Engineering an antibody Fv against a SecDF P1 head subdomain protein

An arginine stands out among the many acidic side chains at this site on a SecDF P1 head subdomain domain-containing protein from a Phycisphaerae bacterium. It lies on a helix, beside acidic loops and a short hydrophobic strand.

Target sequence: MRIRFILILLPLLMLGCNNSTGELFAIKPAWTMKMSGLTHYSLGNGLQIWVQESPIVTATDIKTARFVTDDLGNPAVRITLDPRGAERMSRFTEGHVSQPLAVFVDEALISAPVVTGQIGPDFLVMGLGDKSHAESFAERVGEMDLE

Starting Fv: VH: QVQLQQSGADLVRPGASVKLSCTASGFSLRNYYIHWVKQRPEQGLEWIGRILAKNGKTKYAPKFQDKATLTADTSSNTAYLQLSSLTSEDTAVYYCGRNELLISWGQGTTLTVSS VL: DIVMTQSQKLMSTSVGDRVSITCKASQIVSSSLAWYQQKPGQSPKPLIYLASNRHTGVPDRFTGSGSGTDFTLTINNVQSDDLADYFCLQYSSDPWTFGAGTKLELK

Folding the sequences together gives this model.
């Protein structure tokens, strides 16, 4: 018989766990120039961006997520935002043309697409590597409690 | 802040079973895969498998399919690795890690199997 | 299973040098490759994901390159703090598999 003392873990009161769903997915404002108060990130292709850490949308704004293949056969995830998230995305991107958005999955920056126009409730998330990773991501965010 | 806290070092007899724990703090385990990795000095790192806590879905490496059982309890925010029929080959450090990029690792649990 | 081969088990270097650590996959893994640093008694620390992206807080002297089957971690201007073991991981297909590691030490 082993004797262990595991301290802590408030049984029920661990409800204080915060908004961990935001860590699964976030889209954040970004610029290609250094600005005060922004965090610097580099992508493997040499792209340098400066990111506002307050997200435009997070996983809690996702209504549906589905694995798809883009027109070139690459794996992707189709995201549909709920109405509130879609409004925030649309409103922000209307004024953000020619600058990037920072797309975070699992707390890692995976892409920084340049905004070419106002973005609605439906869009693709690319840059997840291969099919299995894209399917895993869609599964995890697509089964989230929306309550 | 975000942490995976693993259970303490264990010394067990051959033939026994053990259940190692990995408790998340600073985030809810529910929507994350927790991966388990075995490390031995001469054998390096070996992926054991993963579990998605909210629905209990698992995937195992073939060599661990009859050795390891992964479970998770979202109410205690804890994932578990159970190892059965222990032998000296199970002596190792076991790590848990969060998500597909293993961006957060627990501190490791040293398991020693000795008569 | 995809075998990840790090042909150099041990590399000797000096502070200020440029070092390249290689990892070769037995099958195509596209860009689903990561690099980790590990020091004695510590958990692995993530360095690179998706073959070439640095994790937050990783110095820019660490760069990942390659695709398909041939991958390289390059450390420019080696510092004494960089002396550690380095592992690659493929996470393209199950089971996930690690390279055996390359130990970087001072001459």
């Amino acid at each position: 018989m082993r004797i262990r003392f595991i301290l802590i873990l408030l049984p029920l009161l661990m409800l204080g766990c915060n908004n961990s769903t935001g860590e699964l997915f976030a889209i954040k404002p970004a610029w290609t120039m250094k600005m005060s108060g922004l965090t610097h990130y580099s992508l493997g292709n040499g792209l340098q961006i400066w990111v506002q850490e307050s997200p435009i949308v997070t996983a809690t704004d996702i209504k549906t997520a589905r694995f798809v293949t883009d027109d070139l056969g690459n794996p992707a995830v189709r995201i549909t935002l709920d109405p509130r998230g879609a409004e925030r995305m649309s409103r922000f991107t209307e004024g953000h043309v020619s600058q990037p958005l920072a797309v975070f999955v699992d707390e890692a920056l995976i892409s920084a697409p340049v905004v070419t126009g106002q973005i609605g409730p439906d869009f693709l998330v690319m840059g997840l590597g291969d099919k299995s990773h894209a399917e895993s991501f869609a599964e995890r965010v697509g089964e989230m409690d929306l309550e | 802040q975000v942490q995976l806290q693993q259970s303490g070092a264990d010394l067990v007899r051959p033939g026994a079973s053990v259940k190692l724990s990995c408790t998340a703090s600073g985030f809810s385990l529910r929507n994350y895969y927790i991966h388990w990795v075995k490390q031995r000095p001469e054998q390096g790192l070996e992926w054991i498998g993963r579990i998605l806590a909210k629905n209990g879905k698992t995937k195992y490496a073939p060599k661990f399919q009859d050795k390891a059982t992964l479970t998770a309890d979202t109410s205690s925010n804890t994932a578990y690795l159970q190892l059965s029929s222990l032998t000296s080959e199970d002596t190792a450090v076991y790590y848990c890690g969060r998500n597909e990029l293993l961006i957060s690792w627990g501190q490791g649990t040293t398991l020693t199997v000795s008569s | 299973d995809i075998v990840m081969t790090q042909s150099q088990k041990l590399m000797s270097t000096s502070v200020g040098d440029r070092v390249s650590i290689t990892c070769k996959a037995s099958q195509i893994v596209s860009s689903s490759l990561a690099w980790y640093q590990q020091k004695p008694g510590q958990s692995p620390k993530p360095l690179i994901y998706l073959a070439s992206n640095r994790h937050t807080g990783v110095p820019d002297r660490f760069t990942g390159s390659g695709s398909g089957t041939d991958f390289t971690l390059t450390i420019n201007n080696v510092q004494s703090d960089d002396l550690a073991d380095y592992f690659c991981l493929q996470y393209s297909s199950d089971p996930w598999t690690f390279g055996a590691g390359t130990k970087l030490e001072l001459k």

No binding has been measured, and all structures and outcomes described here are computed predictions. Numbering is sequential along each chain rather than by an antibody scheme, and residues without a heavy-chain or light-chain label belong to the target.

In the starting design, the first lead, that arginine, Arg140, meets all three heavy-chain CDRs. Basic heavy-chain residues pair with Glu107, Glu139 and Asp145, while the light chain covers the strand from Ala108 to Ile110 and hydrogen-bonds to Asp130.

1. Heavy-chain Asn99Gly + light-chain Ser31Asn is predicted to be advantageous and becomes the current lead. In CDR-H3, glycine gives up hydrogen bonds to Asp106 and Arg140, while the CDR-L1 position only grazes Gly129 before and after. Elsewhere, the heavy-chain Asn31 backbone gains a hydrogen bond to Arg140, heavy-chain Asn55 gains one to Glu139, and heavy-chain Tyr32 settles against Asp106. Removing a side chain may let neighbouring loops fit better, although neither mutation is tested alone.

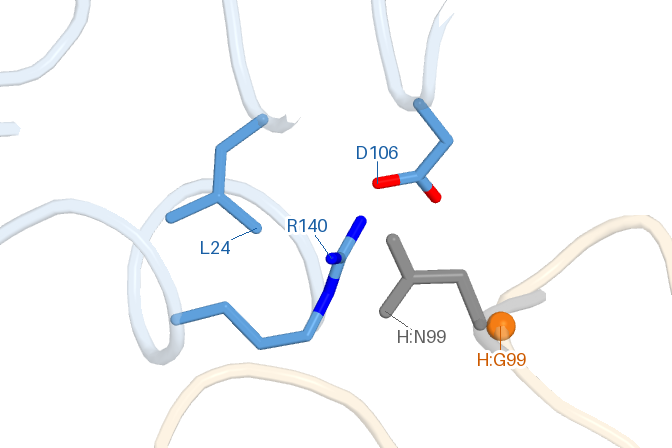
Heavy-chain Asn99Gly near Leu24, Asp106 and Arg140, with old side chains gray, new ones orange and target residues blue. The close-ups each come from a single predicted structure, whose polar contacts are dashed; the discussion ignores those that don't recur across predictions.

2. For heavy-chain Tyr33Phe + heavy-chain Leu101Ala, the predicted effect is strongly negative. The CDR-H1 ring still lies against Arg140 without its hydroxyl, and alanine loses only a faint CDR-H3 contact with Ala108. Light-chain Ser30 loses its hydrogen bond to Asp130, but other bonds form, so the contacts do not explain so large a drop.

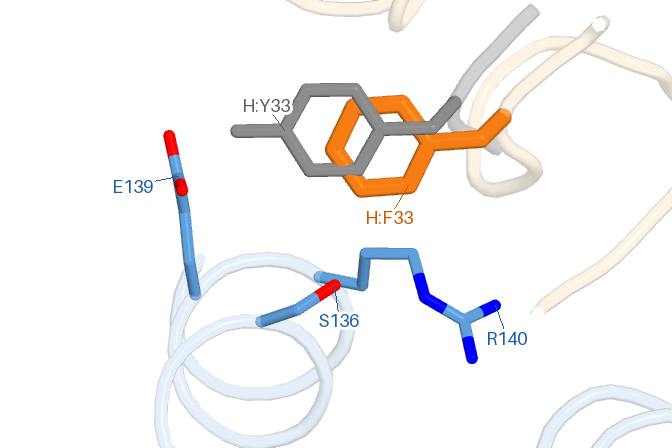
Heavy-chain Tyr33Phe with target Ser136, Glu139 and Arg140.

3. Heavy-chain Tyr32Asn + light-chain Ser32His is predicted to be tolerated, ranking about level with the current lead, which is kept. The asparagine trades packing against Leu24 and Asp106 for a hydrogen bond to Arg140. In CDR-L1, histidine exchanges a bond to Asp130 for one to the Leu128 backbone and rests against His133. Gains and losses appear to cancel.

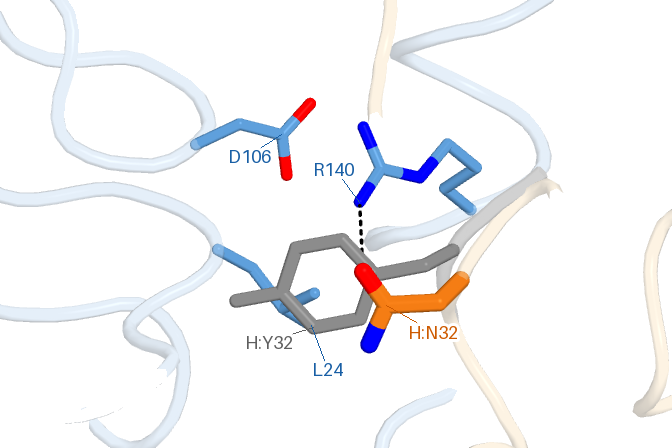
Heavy-chain Tyr32Asn near Leu24, Asp106 and Arg140, with the old binder superimposed on the new pose.

4. Heavy-chain Gly26Arg + heavy-chain Leu52Tyr ranks far lower than the current lead. The CDR-H1 position, previously without steady contact, bonds through its backbone to Asn19. In CDR-H2, tyrosine covers Arg140 and Glu143 where leucine covered Glu139 and Arg140. Heavy-chain Lys54 swaps its bonds to the Glu139 and Arg140 backbones for one to the Glu143 backbone, suggesting that the larger ring displaces it.

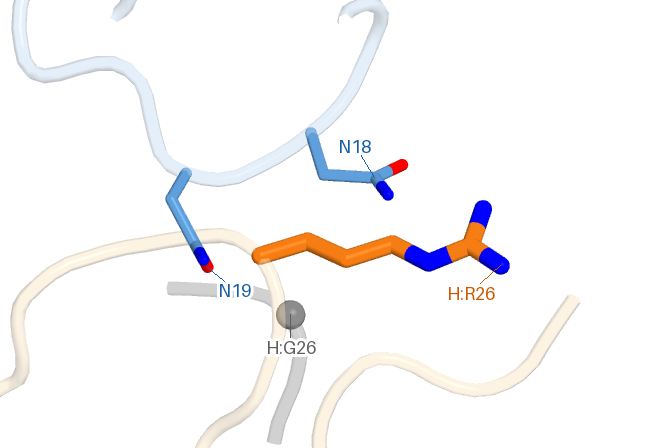
Heavy-chain Gly26Arg beside target Asn18 and Asn19.

5. Heavy-chain Tyr33Phe + heavy-chain Glu100Tyr is predicted to destabilize the complex severely. The CDR-H3 glutamate forms a salt bridge with Arg140 and hydrogen bonds with His133 and Ser136. Tyrosine replaces these with packing against Asp106, Leu128 and His133 and bonds to the first two, while phenylalanine contacts Ser136 as well as Arg140. The lost charge pair is a plausible cost, but the phenylalanine, shared with mutant 2, may also contribute.

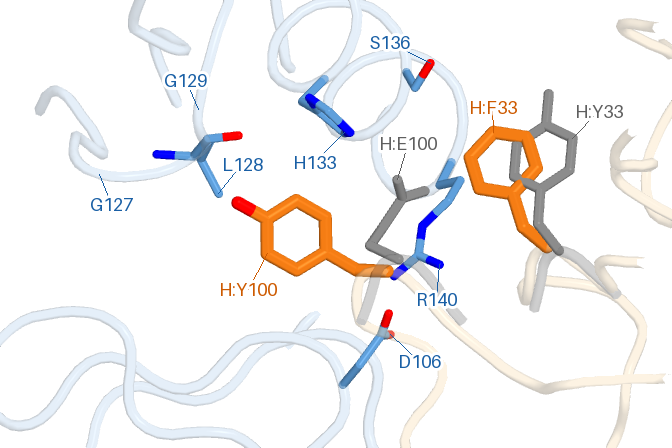
Heavy-chain Glu100Tyr and Tyr33Phe with target Asp106, Leu128, His133, Ser136 and Arg140.

6. Heavy-chain Asn31Ser + heavy-chain Leu52Ile is predicted to be very damaging. In the current lead, the asparagine touches Leu24 and bonds through its backbone to Arg140, and the leucine lies over Glu139 and Arg140. The mutant cannot be placed reliably on the target, so the cause remains unclear.

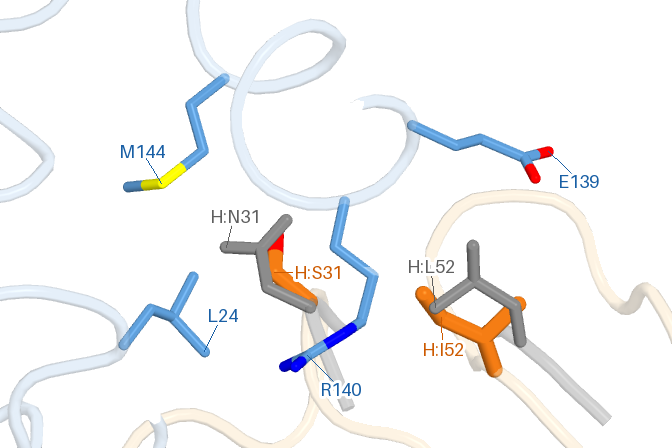
Heavy-chain Asn31Ser and Leu52Ile with target Leu24, Glu139, Arg140 and Met144.

7. The predicted effect of heavy-chain Glu100Tyr + heavy-chain Ile103Leu is negative. Tyrosine lies along Ser132, His133 and Ser136, but a neutral ring cannot replace the salt bridge to Arg140. As in mutant 5, the heavy-chain Asn31 backbone also loses its bond to that arginine. The CDR-H3 leucine, like the isoleucine before it, makes only marginal contact, so tyrosine is the likelier cause.

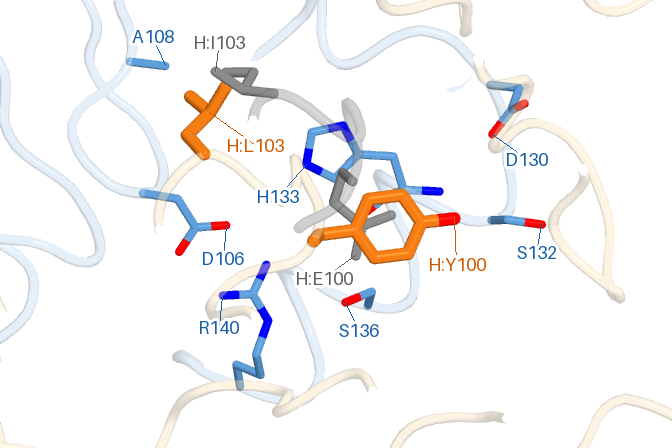
Heavy-chain Glu100Tyr and Ile103Leu with target Asp106, Ala108, Ser132, His133, Ser136 and Arg140.

8. Heavy-chain Asn31Ala + heavy-chain Tyr32Met is predicted to stabilize the complex, and both mutations are carried forward. Alanine keeps the Leu24 contact and the backbone bond to Arg140, and methionine takes over the packing against Leu24 and Asp106. Nonpolar side chains may suit Leu24 better, though the contacts show no clear gain. Heavy-chain Glu100 even moves close to the like-charged Asp106.

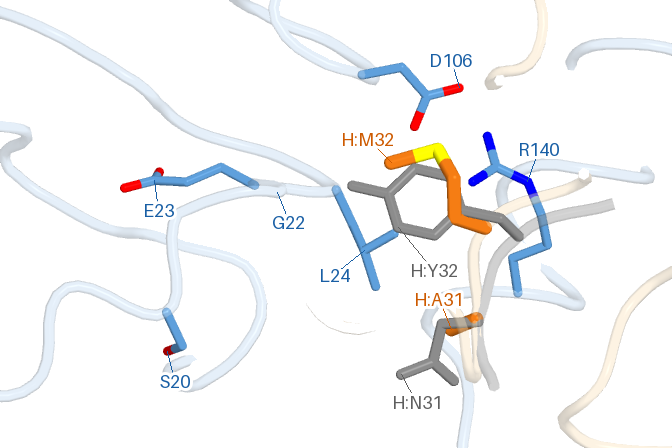
Heavy-chain Tyr32Met and Asn31Ala with target Glu23, Leu24, Asp106 and Arg140.

9. Heavy-chain Ala31Gly + light-chain Ser92Lys ranks lower. Glycine retains the backbone bond to Arg140 but has no methyl group to offer Leu24. In CDR-L3, lysine turns a hydrogen bond with Asp130 into a salt bridge, while light-chain Ser30 and light-chain Ser32 both lose their bonds to it. One charge pair may be a poor substitute for several small donors.

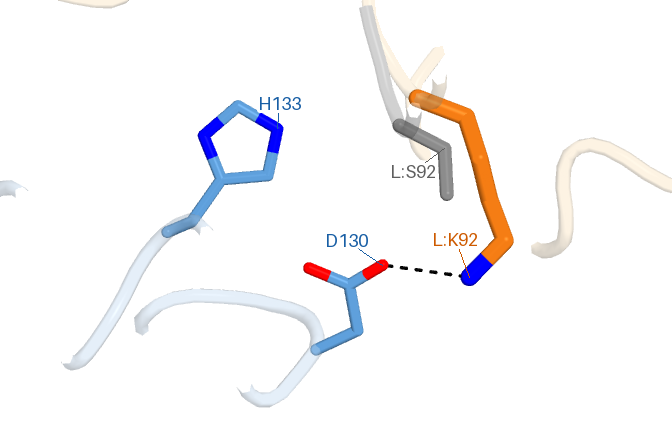
Light-chain Ser92Lys beside target Asp130 and His133.

10. Heavy-chain Tyr33Ser + heavy-chain Arg98Lys is predicted to be highly harmful. Serine scarcely reaches Arg140, where the ring made firm contact, whereas lysine preserves the CDR-H3 salt bridge to Glu107. The Fv shifts, and hydrogen bonds to Asp106, Glu139 and Arg140 are lost. The ring may help seat the antibody, though the lysine cannot be ruled out as a cause.

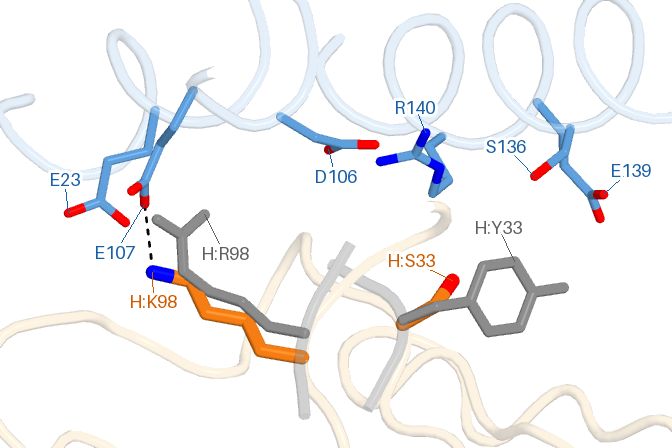
Heavy-chain Arg98Lys and Tyr33Ser with target Glu23, Glu107, Glu139 and Arg140.

11. With heavy-chain Gly26Ala + heavy-chain Ile103Leu, the predicted effect is positive, and this mutant becomes the current lead. Neither glycine nor alanine contacts the target steadily, and leucine merely brushes Ala108 where isoleucine rested against Asp106. The contacts do not account for the gain. The leucine's presence here does add to the suspicion on the tyrosine in mutant 7.

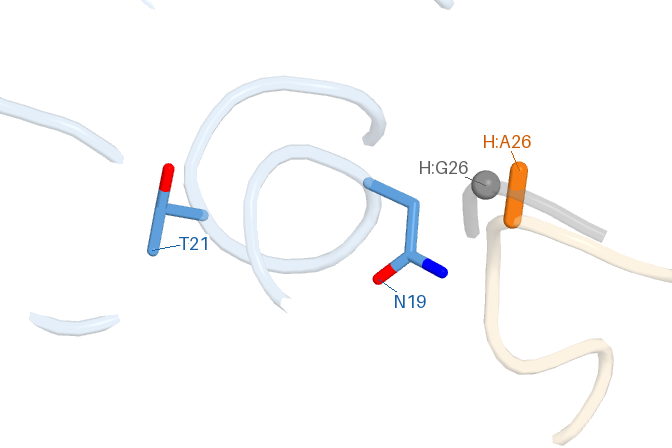
Heavy-chain Gly26Ala with target Asn19 and Thr21.

12. Light-chain Asn53Ile + light-chain Trp96His is predicted to destabilize the complex greatly. The CDR-L2 asparagine bonds to the backbones of Gly44 and Leu109, which the isoleucine side chain cannot do, and it leans on Ile110 instead. In CDR-L3, histidine loses tryptophan's slight contact with His133. The missing hydrogen bonds could explain the result, as could poorer packing between the antibody chains without tryptophan.

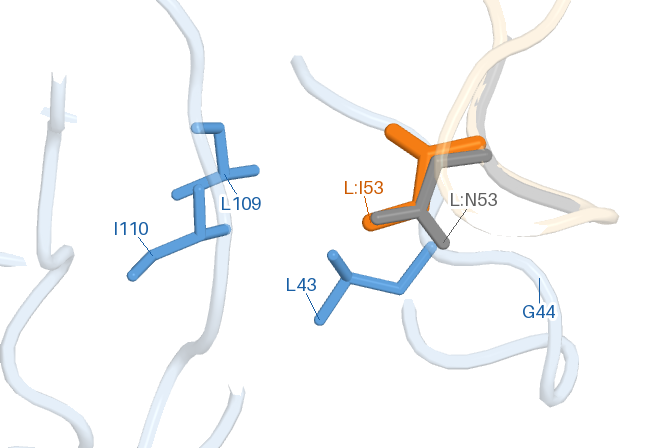
Light-chain Asn53Ile with target Leu43, Gly44, Leu109 and Ile110.

13. Heavy-chain Met32Arg + heavy-chain Lys54Gly ranks much lower. Arginine keeps the Leu24 contact and bonds to the Gly22 backbone, but gives up packing against Glu23 and Asp106. Glycine removes lysine's bonds to the Glu139 and Arg140 backbones, and heavy-chain Ala31 loses both its contacts. New contacts near the target's C-terminus apparently fail to make up for those lost on the helix.

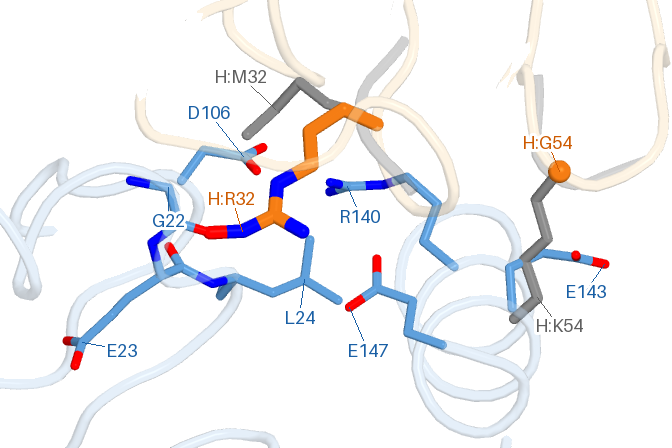
Heavy-chain Met32Arg and Lys54Gly with target Gly22, Leu24, Asp106, Arg140 and Glu143.

14. Heavy-chain Leu103Tyr + light-chain Ser32Arg is predicted to be severely damaging. Tyrosine adds packing against Asp106 and Ala108, while arginine bonds to the Leu128 backbone in place of serine's bond to Asp130. Light-chain Ser30 also releases Asp130, and heavy-chain Glu100 parts from His133. Either bulky side chain may be crowding out these polar contacts.

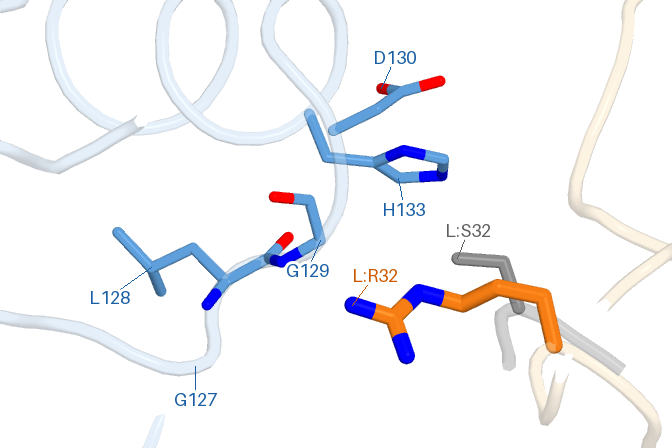
Light-chain Ser32Arg with target Leu128, Asp130 and His133.

15. Heavy-chain Ala26Gly + heavy-chain Glu100Tyr has a strongly negative predicted effect. The restored glycine, like alanine, makes no steady contact. Tyrosine lies against Asp106 and His133 and removes the like-charge pairing with Asp106, but sacrifices the Arg140 salt bridge and the bonds to His133 and Ser136. All three mutants with this tyrosine rank lower, which points to the glutamate's value, although each carries a second mutation.

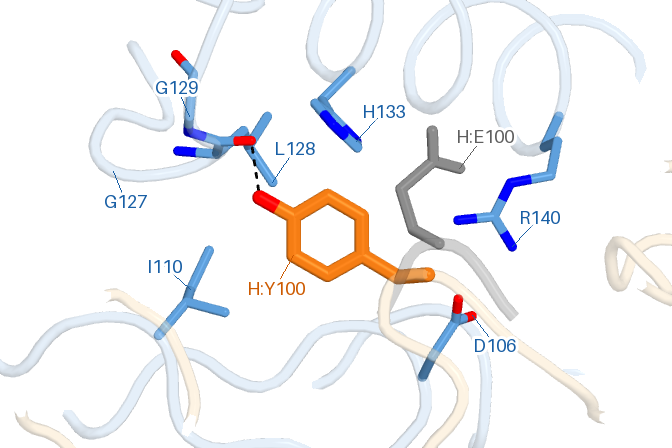
Heavy-chain Glu100Tyr with target Asp106, Leu128, His133 and Arg140.

The best design overall is mutant 11, which carries heavy-chain Gly26Ala + Asn31Ala + Tyr32Met + Asn99Gly + Ile103Leu and light-chain Ser31Asn. It ranks far higher than the starting Fv, and its interface is predicted with confidence.

Final Fv: VH: QVQLQQSGADLVRPGASVKLSCTASAFSLRAMYIHWVKQRPEQGLEWIGRILAKNGKTKYAPKFQDKATLTADTSSNTAYLQLSSLTSEDTAVYYCGRGELLLSWGQGTTLTVSS VL: DIVMTQSQKLMSTSVGDRVSITCKASQIVSNSLAWYQQKPGQSPKPLIYLASNRHTGVPDRFTGSGSGTDFTLTINNVQSDDLADYFCLQYSSDPWTFGAGTKLELK

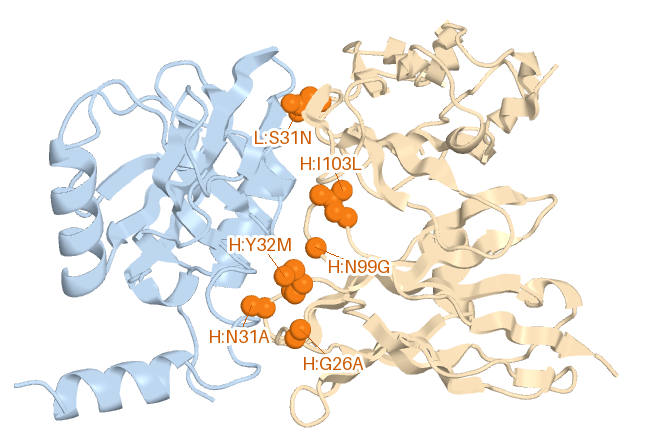
The final complex, with the target pale blue, the binder pale orange and side chains that differ from the start as orange spheres.

The predictions favor a binder that surrounds Arg140, with a carboxylate at heavy-chain 100, tyrosine at heavy-chain 33, leucine at heavy-chain 52 and a lysine at heavy-chain 54 that reaches the helix backbone. Nonpolar heavy-chain Ala31 and heavy-chain Met32 suit Leu24, and glycine is accommodated at heavy-chain 99. Basic side chains at heavy-chain positions 30, 57 and 98 pair with Asp145, Glu139 and Glu107, respectively.

On the other side, the favored design has small hydrogen-bond donors around Asp130, at light-chain positions 30, 32 and 92. Light-chain Tyr49 and light-chain Leu50 cover the hydrophobic strand, and the amide of light-chain Asn53 bonds to the target backbone. Because the mutations come in pairs, these preferences are inferences. Taken together, the predictions argue against trading the polar contacts at heavy-chain 100 or light-chain 53 for packing, trimming the side chains around Arg140, or placing long basic residues beside Asp130.